The starting design is a 65-residue minibinder with two helices joined by an acidic loop. Modelling finds no settled position for it on its target, a thioesterase domain-containing protein from Rothia.

Target sequence: MTDSCLELSPTVIAELTAHGVPEKLHPLFPHGLGGLIPAMGIRLSELSAERAVATMPVAPNTQPAGLLHGGASVVLAETLGSLASGVHGGVERMAVGVDVNATHLRPATAGYVTAVCTAVKLGRTVCVHTIEITDEAGRGVCSARITNMLIPRTAR

Starting design: QPLSPEELEREIREAKEEVRRAYDQLDDDDDGEDAGASPAVRAARRAAHRRARDRLLDLLMARRQ

This is the structural model for those sequences.
Amino acid sequence: MTDSCLELSPTVIAELTAHGVPEKLHPLFPHGLGGLIPAMGIRLSELSAERAVATMPVAPNTQPAGLLHGGASVVLAETLGSLASGVHGGVERMAVGVDVNATHLRPATAGYVTAVCTAVKLGRTVCVHTIEITDEAGRGVCSARITNMLIPRTAR
Amino acid sequence: QPLSPEELEREIREAKEEVRRAYDQLDDDDDGEDAGASPAVRAARRAAHRRARDRLLDLLMARRQ
């Protein structure tokens, strides 16, 4: 069934809306966003293949010293790159992660961080994005790069 | 004026095929398959794929209404 899995339940639509996925892109996420995006408080303000922007609160995502967990920044980067690659792959391709590299620049202690994801390559089989994560003052918290591979959705 | 159900399904099928053709024209620079293609040509191919994808998404949204 070429697009039968693209019929969206009201529950999925509500989830996508609540987390900032543009209505036009809902057909690309027929199963929602998974458990991690809501659990970490990630909210999108922009989503396209070329660019994605999201915020994430520090408080639920701290490491033992009370700072934003470096791994939480990596999850945020992975999320934006994967979603943007999924938009590029469209209804016939899905994105699978290959690698992510991140450099942690500054601690974040409170409030929110903002991630800006920008496409470096949108190819036939490979997508590469950079993600820059900043604190509320605009200071760099984490700089990341992620590679995704596109595979057919029906290849399973 | 809105498309009839039959016209909409035809437009969706055509849009899917256009997406497939535009996707197949994208390069993976690492493969060497598109050696010598200019940055402008690569950008045009990406733009064509983006336009085709966006057209299909518009049609899928229209079908769901």

All structures and binding effects here are computed, not measured at the bench. Each variant is built on and compared with the reference, the best design so far. Residues belong to the binder unless marked as the target's.

## Variant 1

Q: H49, in helix 2, has no defined partner in the starting design. What does H49Y do?

A: It outperforms the start in silico and becomes the reference. The binder now docks, with Y49 lying against target H88 and hydrogen-bonding to the backbone of target H88 and G89. Tyrosine's longer reach probably supplies an anchor.

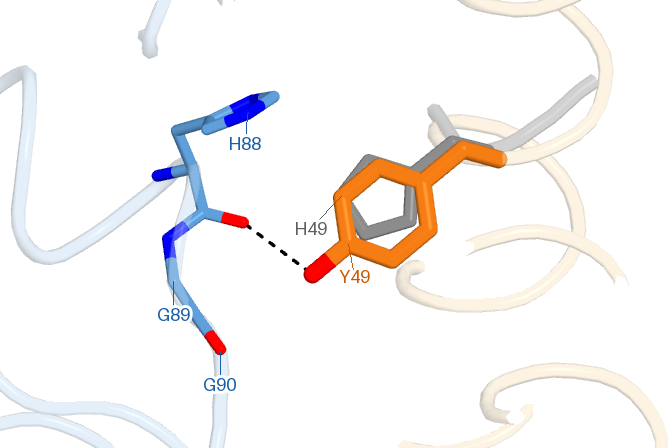
H49Y beside target H88, G89 and G90, with the old side chain gray, the new one orange and target residues blue. These views use one predicted model apiece and draw its polar contacts as dashes; some don't hold up in repeat predictions, and the text doesn't count them.

## Variant 2

Q: Y23, in helix 1, rests on target R93 and R124, hydrogen-bonding to the former and to the latter's backbone. How does Y23F fare?

A: Predicted binding is essentially unchanged, and the reference stays. F23 lies against target R93, R124 and L150 without those bonds, while the D24 backbone bonds to target R124. The hydroxyl appears dispensable.

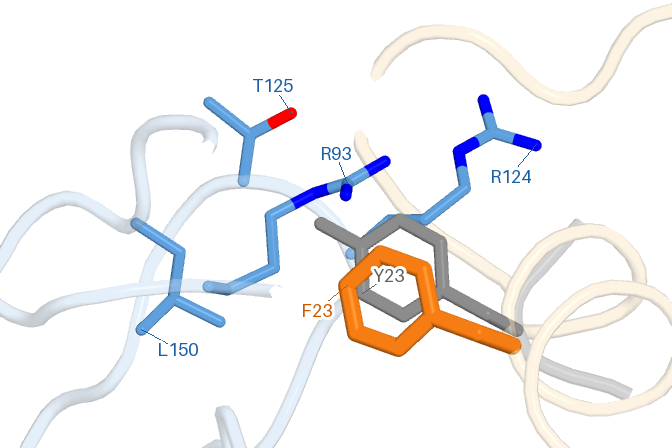
Y23F with target R93, R124 and L150.

## Variant 3

Q: M61, late in helix 2, contacts target E23 and P27. What follows from M61V?

A: Predicted binding is stronger, so the substitution is kept. V61 adds target K24 to those contacts. L60 meets target P27, Q65 hydrogen-bonds to target E23 and D29 pairs with target K121, though R63 loses its salt bridge to target D3. Compact valine may let the helix settle more snugly.

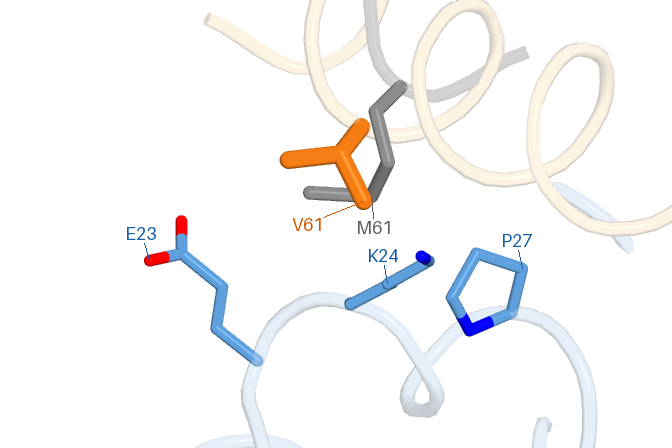
M61V with target E23, K24 and P27.

## Variant 4

Q: Loop residue D27 shares a backbone-to-backbone hydrogen bond with target R124. In helix 2, L56 grazes target V91 and L57 sits on target P27 and L28. What does D27R/L56V/L57K do?

A: It underperforms severely in silico and is dropped. No reliable docking remains. Placing a charged lysine on a nonpolar patch is a plausible cause, but no substitution is tested separately.

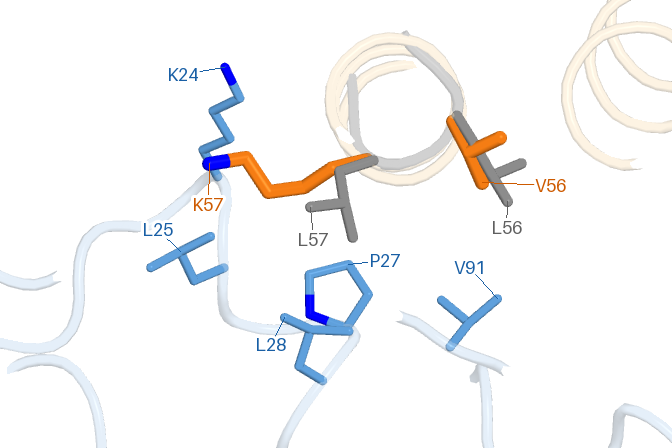
L57K and L56V laid onto the earlier pose, near target P27, L28 and V91.

## Variant 5

Q: Y23 packs and hydrogen-bonds with target R93 and R124. How does Y23E compare?

A: The two are about level in silico, and Y23 stays. E23 of the binder forms a salt bridge with target R93, and Y49 gains a hydrogen bond to that arginine, while D29 loses its pairing with target K121. Charge attraction may offset the missing ring.

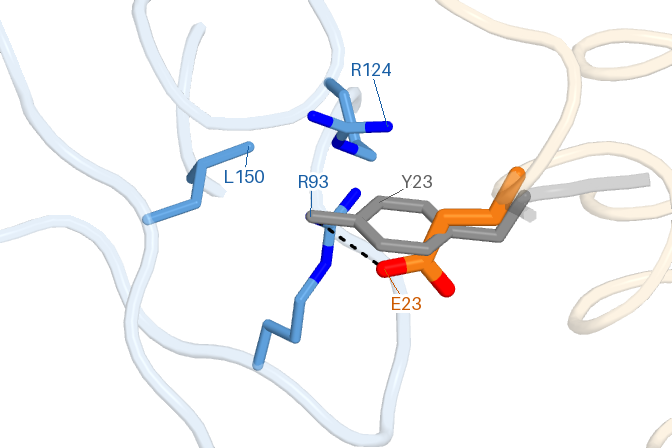
Y23E with target R93, R124 and L150.

## Variant 6

Q: D27 bonds to the backbone of target R124. In helix 2, D54 forms a salt bridge with target K24, and R64 brushes target L8, I13, E23 and H26. What comes of D27H/D54Y/R64Y?

A: Predicted binding is far weaker, and the reference stands. The binder loses its defined placement. The missing salt bridge or the added bulk could be responsible, but their effects cannot be separated.

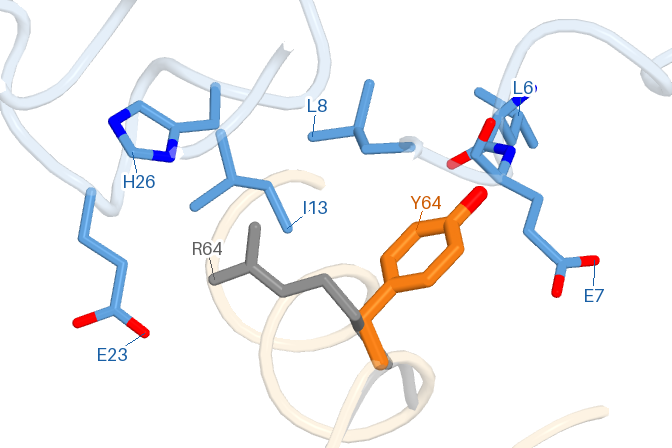
R64Y laid onto the earlier pose, near target L8, I13, E23 and H26.

## Variant 7

Q: In the loop, L26 leans on target R124 and D29 pairs with target K121, while Y49 engages target H88 and G89. How does L26Y/D29S/Y49E perform?

A: It underperforms by a wide margin in silico and is discarded. Modelling finds no dependable arrangement. Removing the tyrosine that first brought docking is a likely contributor, though the other substitutions may share the blame.

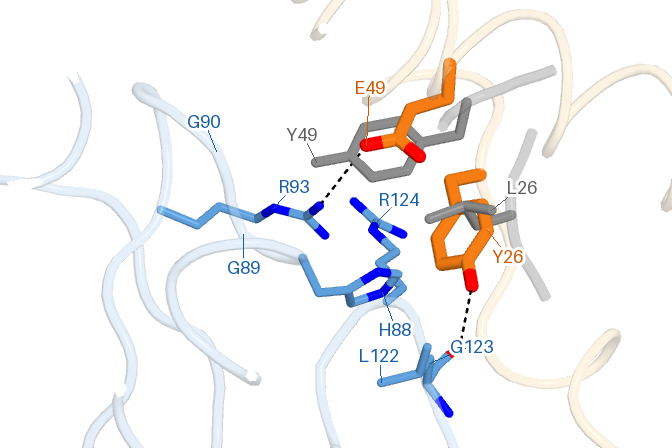
Y49E and L26Y with target H88, G89 and R124.

## Variant 8

Q: Loop residue E33 has no lasting target contact. What is the effect of E33P?

A: Predicted binding holds steady, so the reference is retained. P33 also lacks a regular partner, although R64 now rests on target L8. The loop seems to tolerate proline's restricted backbone here.

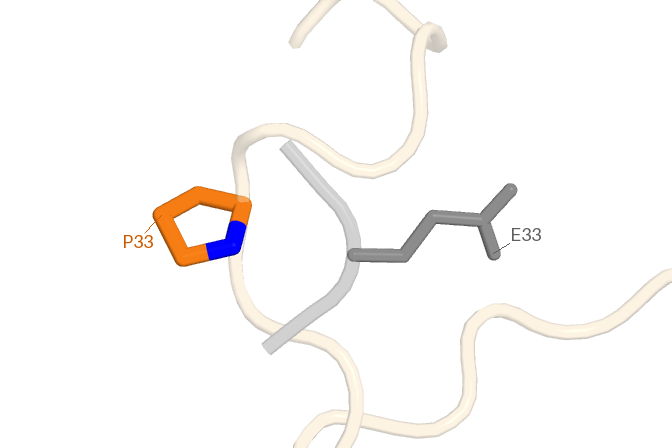
E33P with the old binder laid onto the new pose and no target residue close enough to draw.

## Variant 9

Q: R50, in helix 2, makes a salt bridge with target E50. What happens with R50L?

A: Much weaker predicted binding results, and R50 stays. The binder no longer docks convincingly. Leucine cannot replace the charge pairing, which suggests that this bridge helps position the helix.

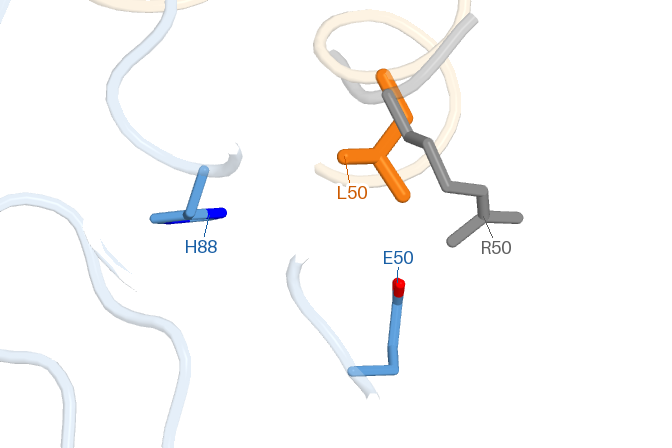
R50L with target E50 and H88.

## Variant 10

Q: V61 nestles against target E23, K24 and P27. How does V61R fare?

A: The variant underperforms in silico and is set aside. R61 keeps only target E23, L57 loses target P27, and Q65 loses its hydrogen bond, although R63 regains its bridge to target D3. As with methionine, a long side chain seems to fit less well than valine.

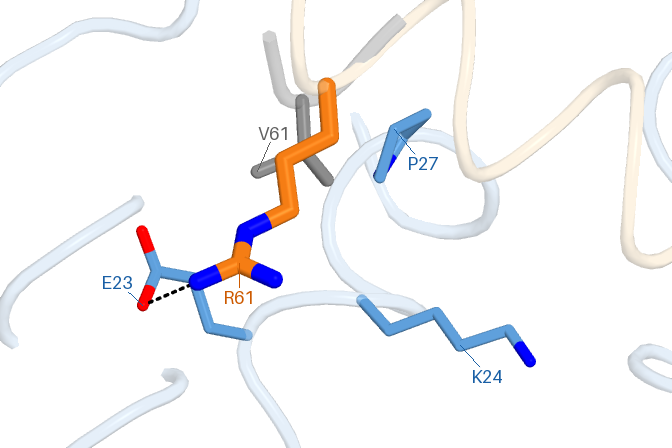
V61R with target E23, K24 and P27.

## Variant 11

Q: Loop residue D28 forms a salt bridge with target R124 and a hydrogen bond with target T125. L56 skims target V91, and L57 covers target P27 and L28. What does D28E/L56M/L57Y do?

A: Predicted binding is weaker, leaving the reference in place. E28 keeps the hydrogen bond but not the bridge, and M56 has no regular partner. Y57 leaves target P27 but spreads over target K24, L25, L28, G90 and V91 and bonds to the backbone of target V87. Broader contact apparently fails to offset the combined losses.

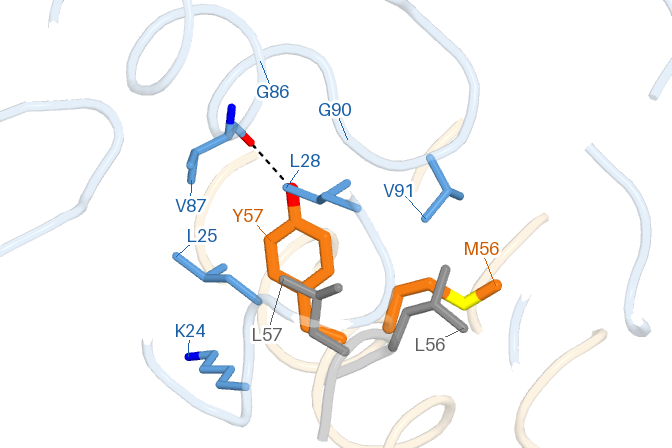
L57Y and L56M with target K24, L28, V87 and V91.

## Variant 12

Q: D30, in the loop, lightly touches target V126. What follows from D30E?

A: It roughly matches the reference in silico and is not adopted. E30 has no persistent contact, while R20 meets target E92 and R64 meets target L8. Position 30 probably contributes little.

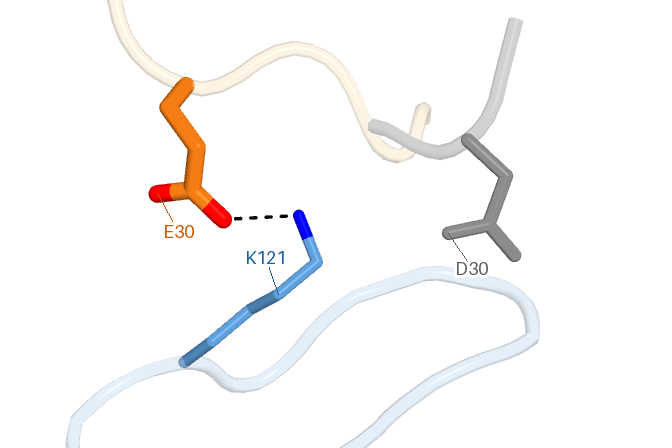
D30E near target K121, with the old binder laid onto the new pose.

## Variant 13

Q: In helix 1, K16 has no steady partner and D24 grazes target R124. The terminal Q65 hydrogen-bonds to target E23. How does K16D/D24N/Q65L compare?

A: It underperforms in silico, so the reference stays. D16 lies near target E92, and neither N24 nor L65 holds a contact. Repulsion between the acids and the lost hydrogen bond may both contribute.

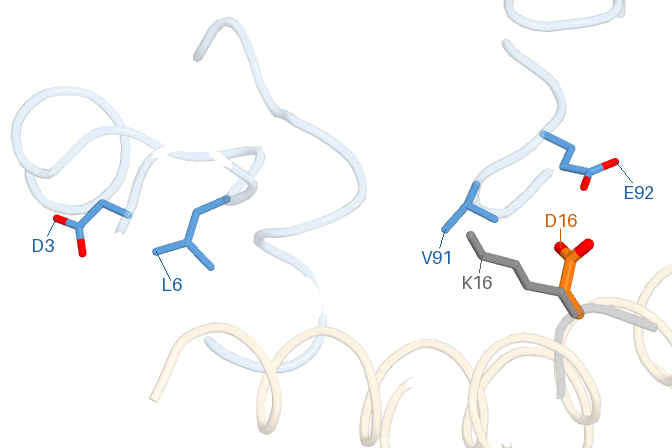
K16D with target D3 and E92.

## Variant 14

Q: D27 bonds through its backbone to that of target R124. What does D27Q do?

A: Predicted binding is about the same, and D27 is retained. Q27 only brushes target G123 and R124, but D24 gains a salt bridge to that arginine, perhaps compensating.

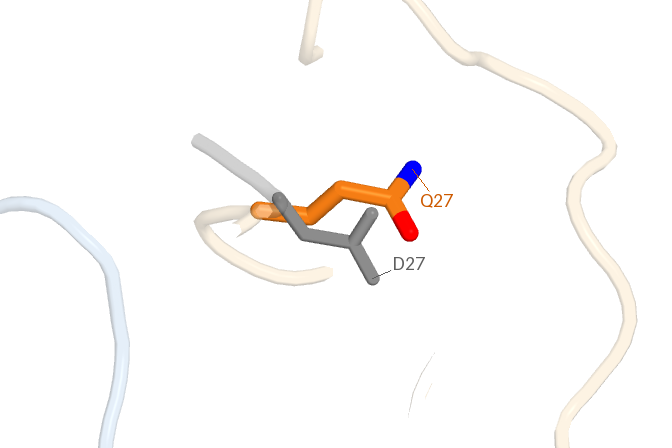
D27Q, with no target residue close enough to draw.

## Variant 15

Q: V19 in helix 1 and E33 in the loop lack steady contacts, while R64 skims target L8, I13, E23 and H26. What comes of V19S/E33P/R64Q?

A: This variant outperforms the reference in silico and replaces it. Q64 fits against target E7 and L8 and hydrogen-bonds to the latter's backbone. S19 and P33 have no regular partners, and the links from Y23 to target R93 (the hydrogen bond) and from D29 to target K121 (the salt bridge) disappear. Since E33P alone is neutral, Q64 is a plausible but unproven source of the gain.

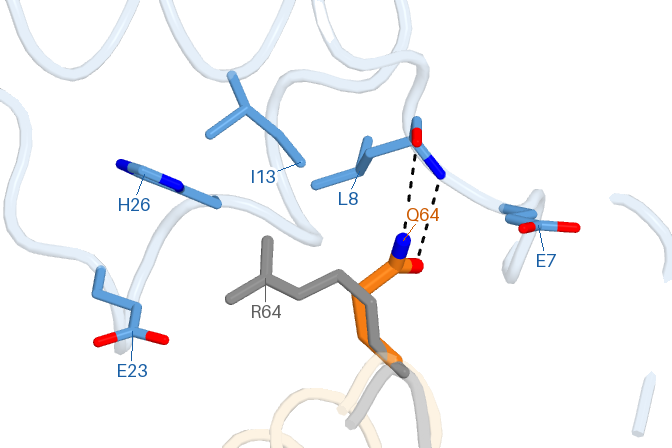
R64Q with target E7, L8 and I13.

## Variant 16

Q: Y49 lies on target H88 and bonds to the backbone of target H88 and G89. How does Y49L perform?

A: Predicted binding is far weaker, so tyrosine stays. L49 scarcely reaches target H88, R53 leaves target G90, and R20 loses a salt bridge to target E92. Hydrophobicity alone seems unable to replace tyrosine's ring and hydroxyl.

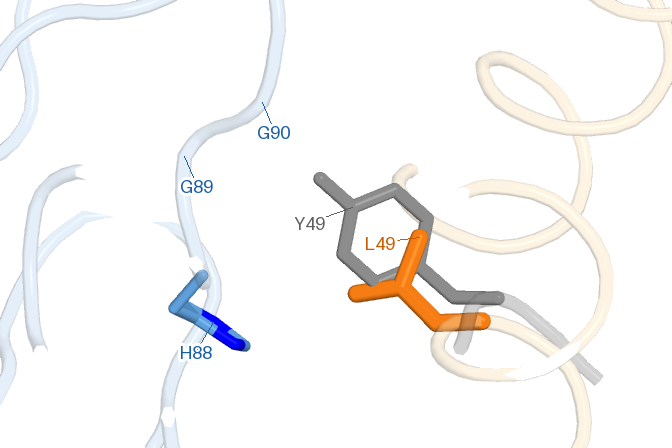
Y49L with target H88, G89 and G90.

## Variant 17

Q: In the loop, D29 now only grazes target K121 and D34 has no steady partner. R46, in helix 2, brushes target L122. What does D29G/D34N/R46H do?

A: Predicted binding is stronger, and all three substitutions carry forward. H46 rests on target L122 and hydrogen-bonds to its backbone, while D27 recovers its backbone bond with target R124. G29 and N34 make only glancing contacts. Histidine's fit may explain the gain, as may a more flexible, less acidic loop.

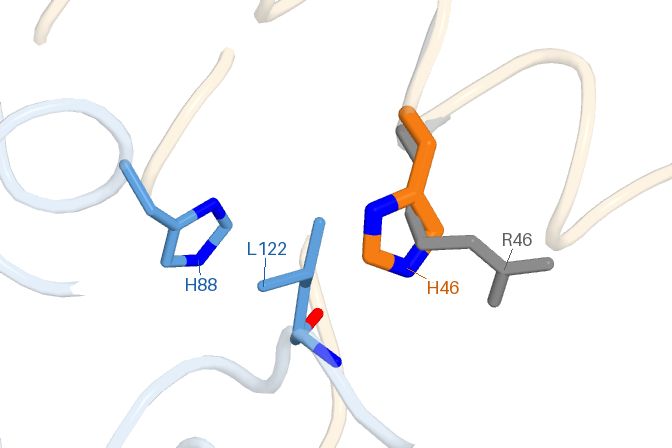
R46H with target H88 and L122.

## Variant 18

Q: H46 both packs against target L122 and bonds to its backbone. What happens with H46W?

A: It underperforms heavily in silico and is dropped. W46 lies against target H88 and G123 instead. D27 loses its backbone bond, D28 its packing against target T125, and K16 a salt bridge to target D3. The larger ring probably shifts the binder, disturbing contacts well beyond its own.

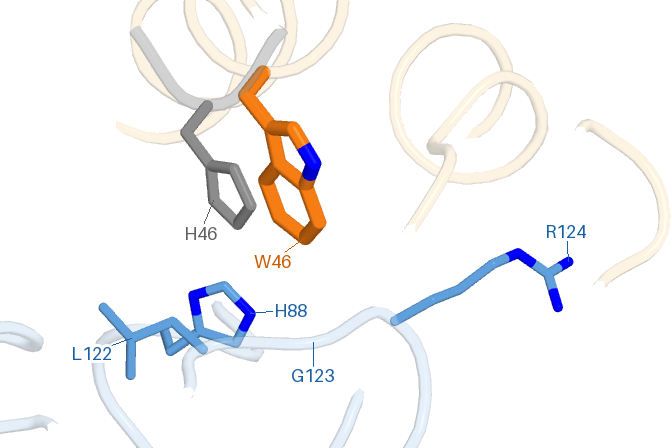
H46W with target H88, L122 and G123.

## Variant 19

Q: Y23 sits on target R93 and R124 and bonds to the latter's backbone. How does Y23R fare?

A: Predicted binding is weaker, and the reference stands. R23 loses target R124 and presses its positive charge close to target R93. Repulsion is a likely cause, consistent with the earlier tolerance of phenylalanine and glutamate.

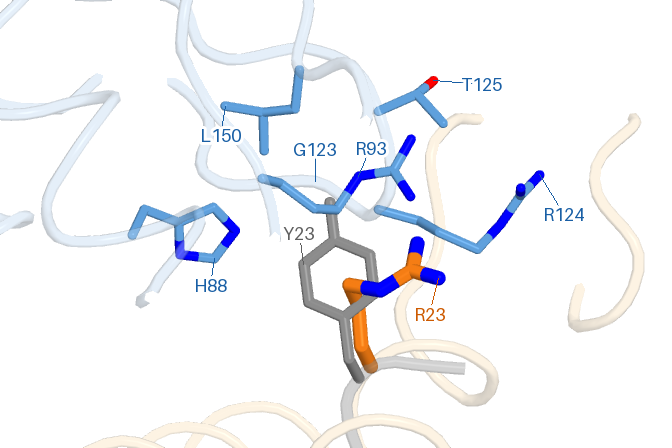
Y23R with target R93, R124 and L150.

## What the predictions favor

The best design is variant 17, which carries V19S/D29G/E33P/D34N/R46H/H49Y/M61V/R64Q. It far outperforms the start in silico and has a confidently modelled interface.

Final design: QPLSPEELEREIREAKEESRRAYDQLDDGDDGPNAGASPAVRAARHAAYRRARDRLLDLLVARQQ

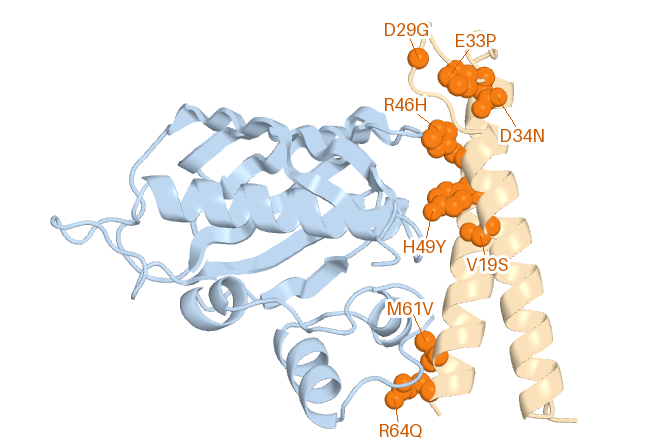
The final complex, with the target pale blue, the binder pale orange and side chains that differ from the start as orange spheres.

The predictions favor an interface carried largely by helix 2. The clearest preferences are tyrosine at 49 for packing and backbone hydrogen bonding at target H88, arginine at 50 opposite target E50, and compact, nonpolar valine at 61 against target E23, K24 and P27. With less certainty, since they change mostly in combinations, the predictions also favor histidine at 46 by target L122, leucine at 57 on target P27 and L28, and glutamine at 64 by the backbone of target L8.

Helix 1 and the loop add complementary contacts. K16 and R20 pair with target D3 and E92, while Y23, L26, D27, D28 and P33 gather around target R124. Position 23 accepts an aromatic or acidic side chain, and positions 27, 30 and 33 each tolerate a substitution.

The predictions disfavor leucine at 49 or 50, tryptophan's bulk at 46, long side chains at 61, and a positive charge at 23 facing target R93.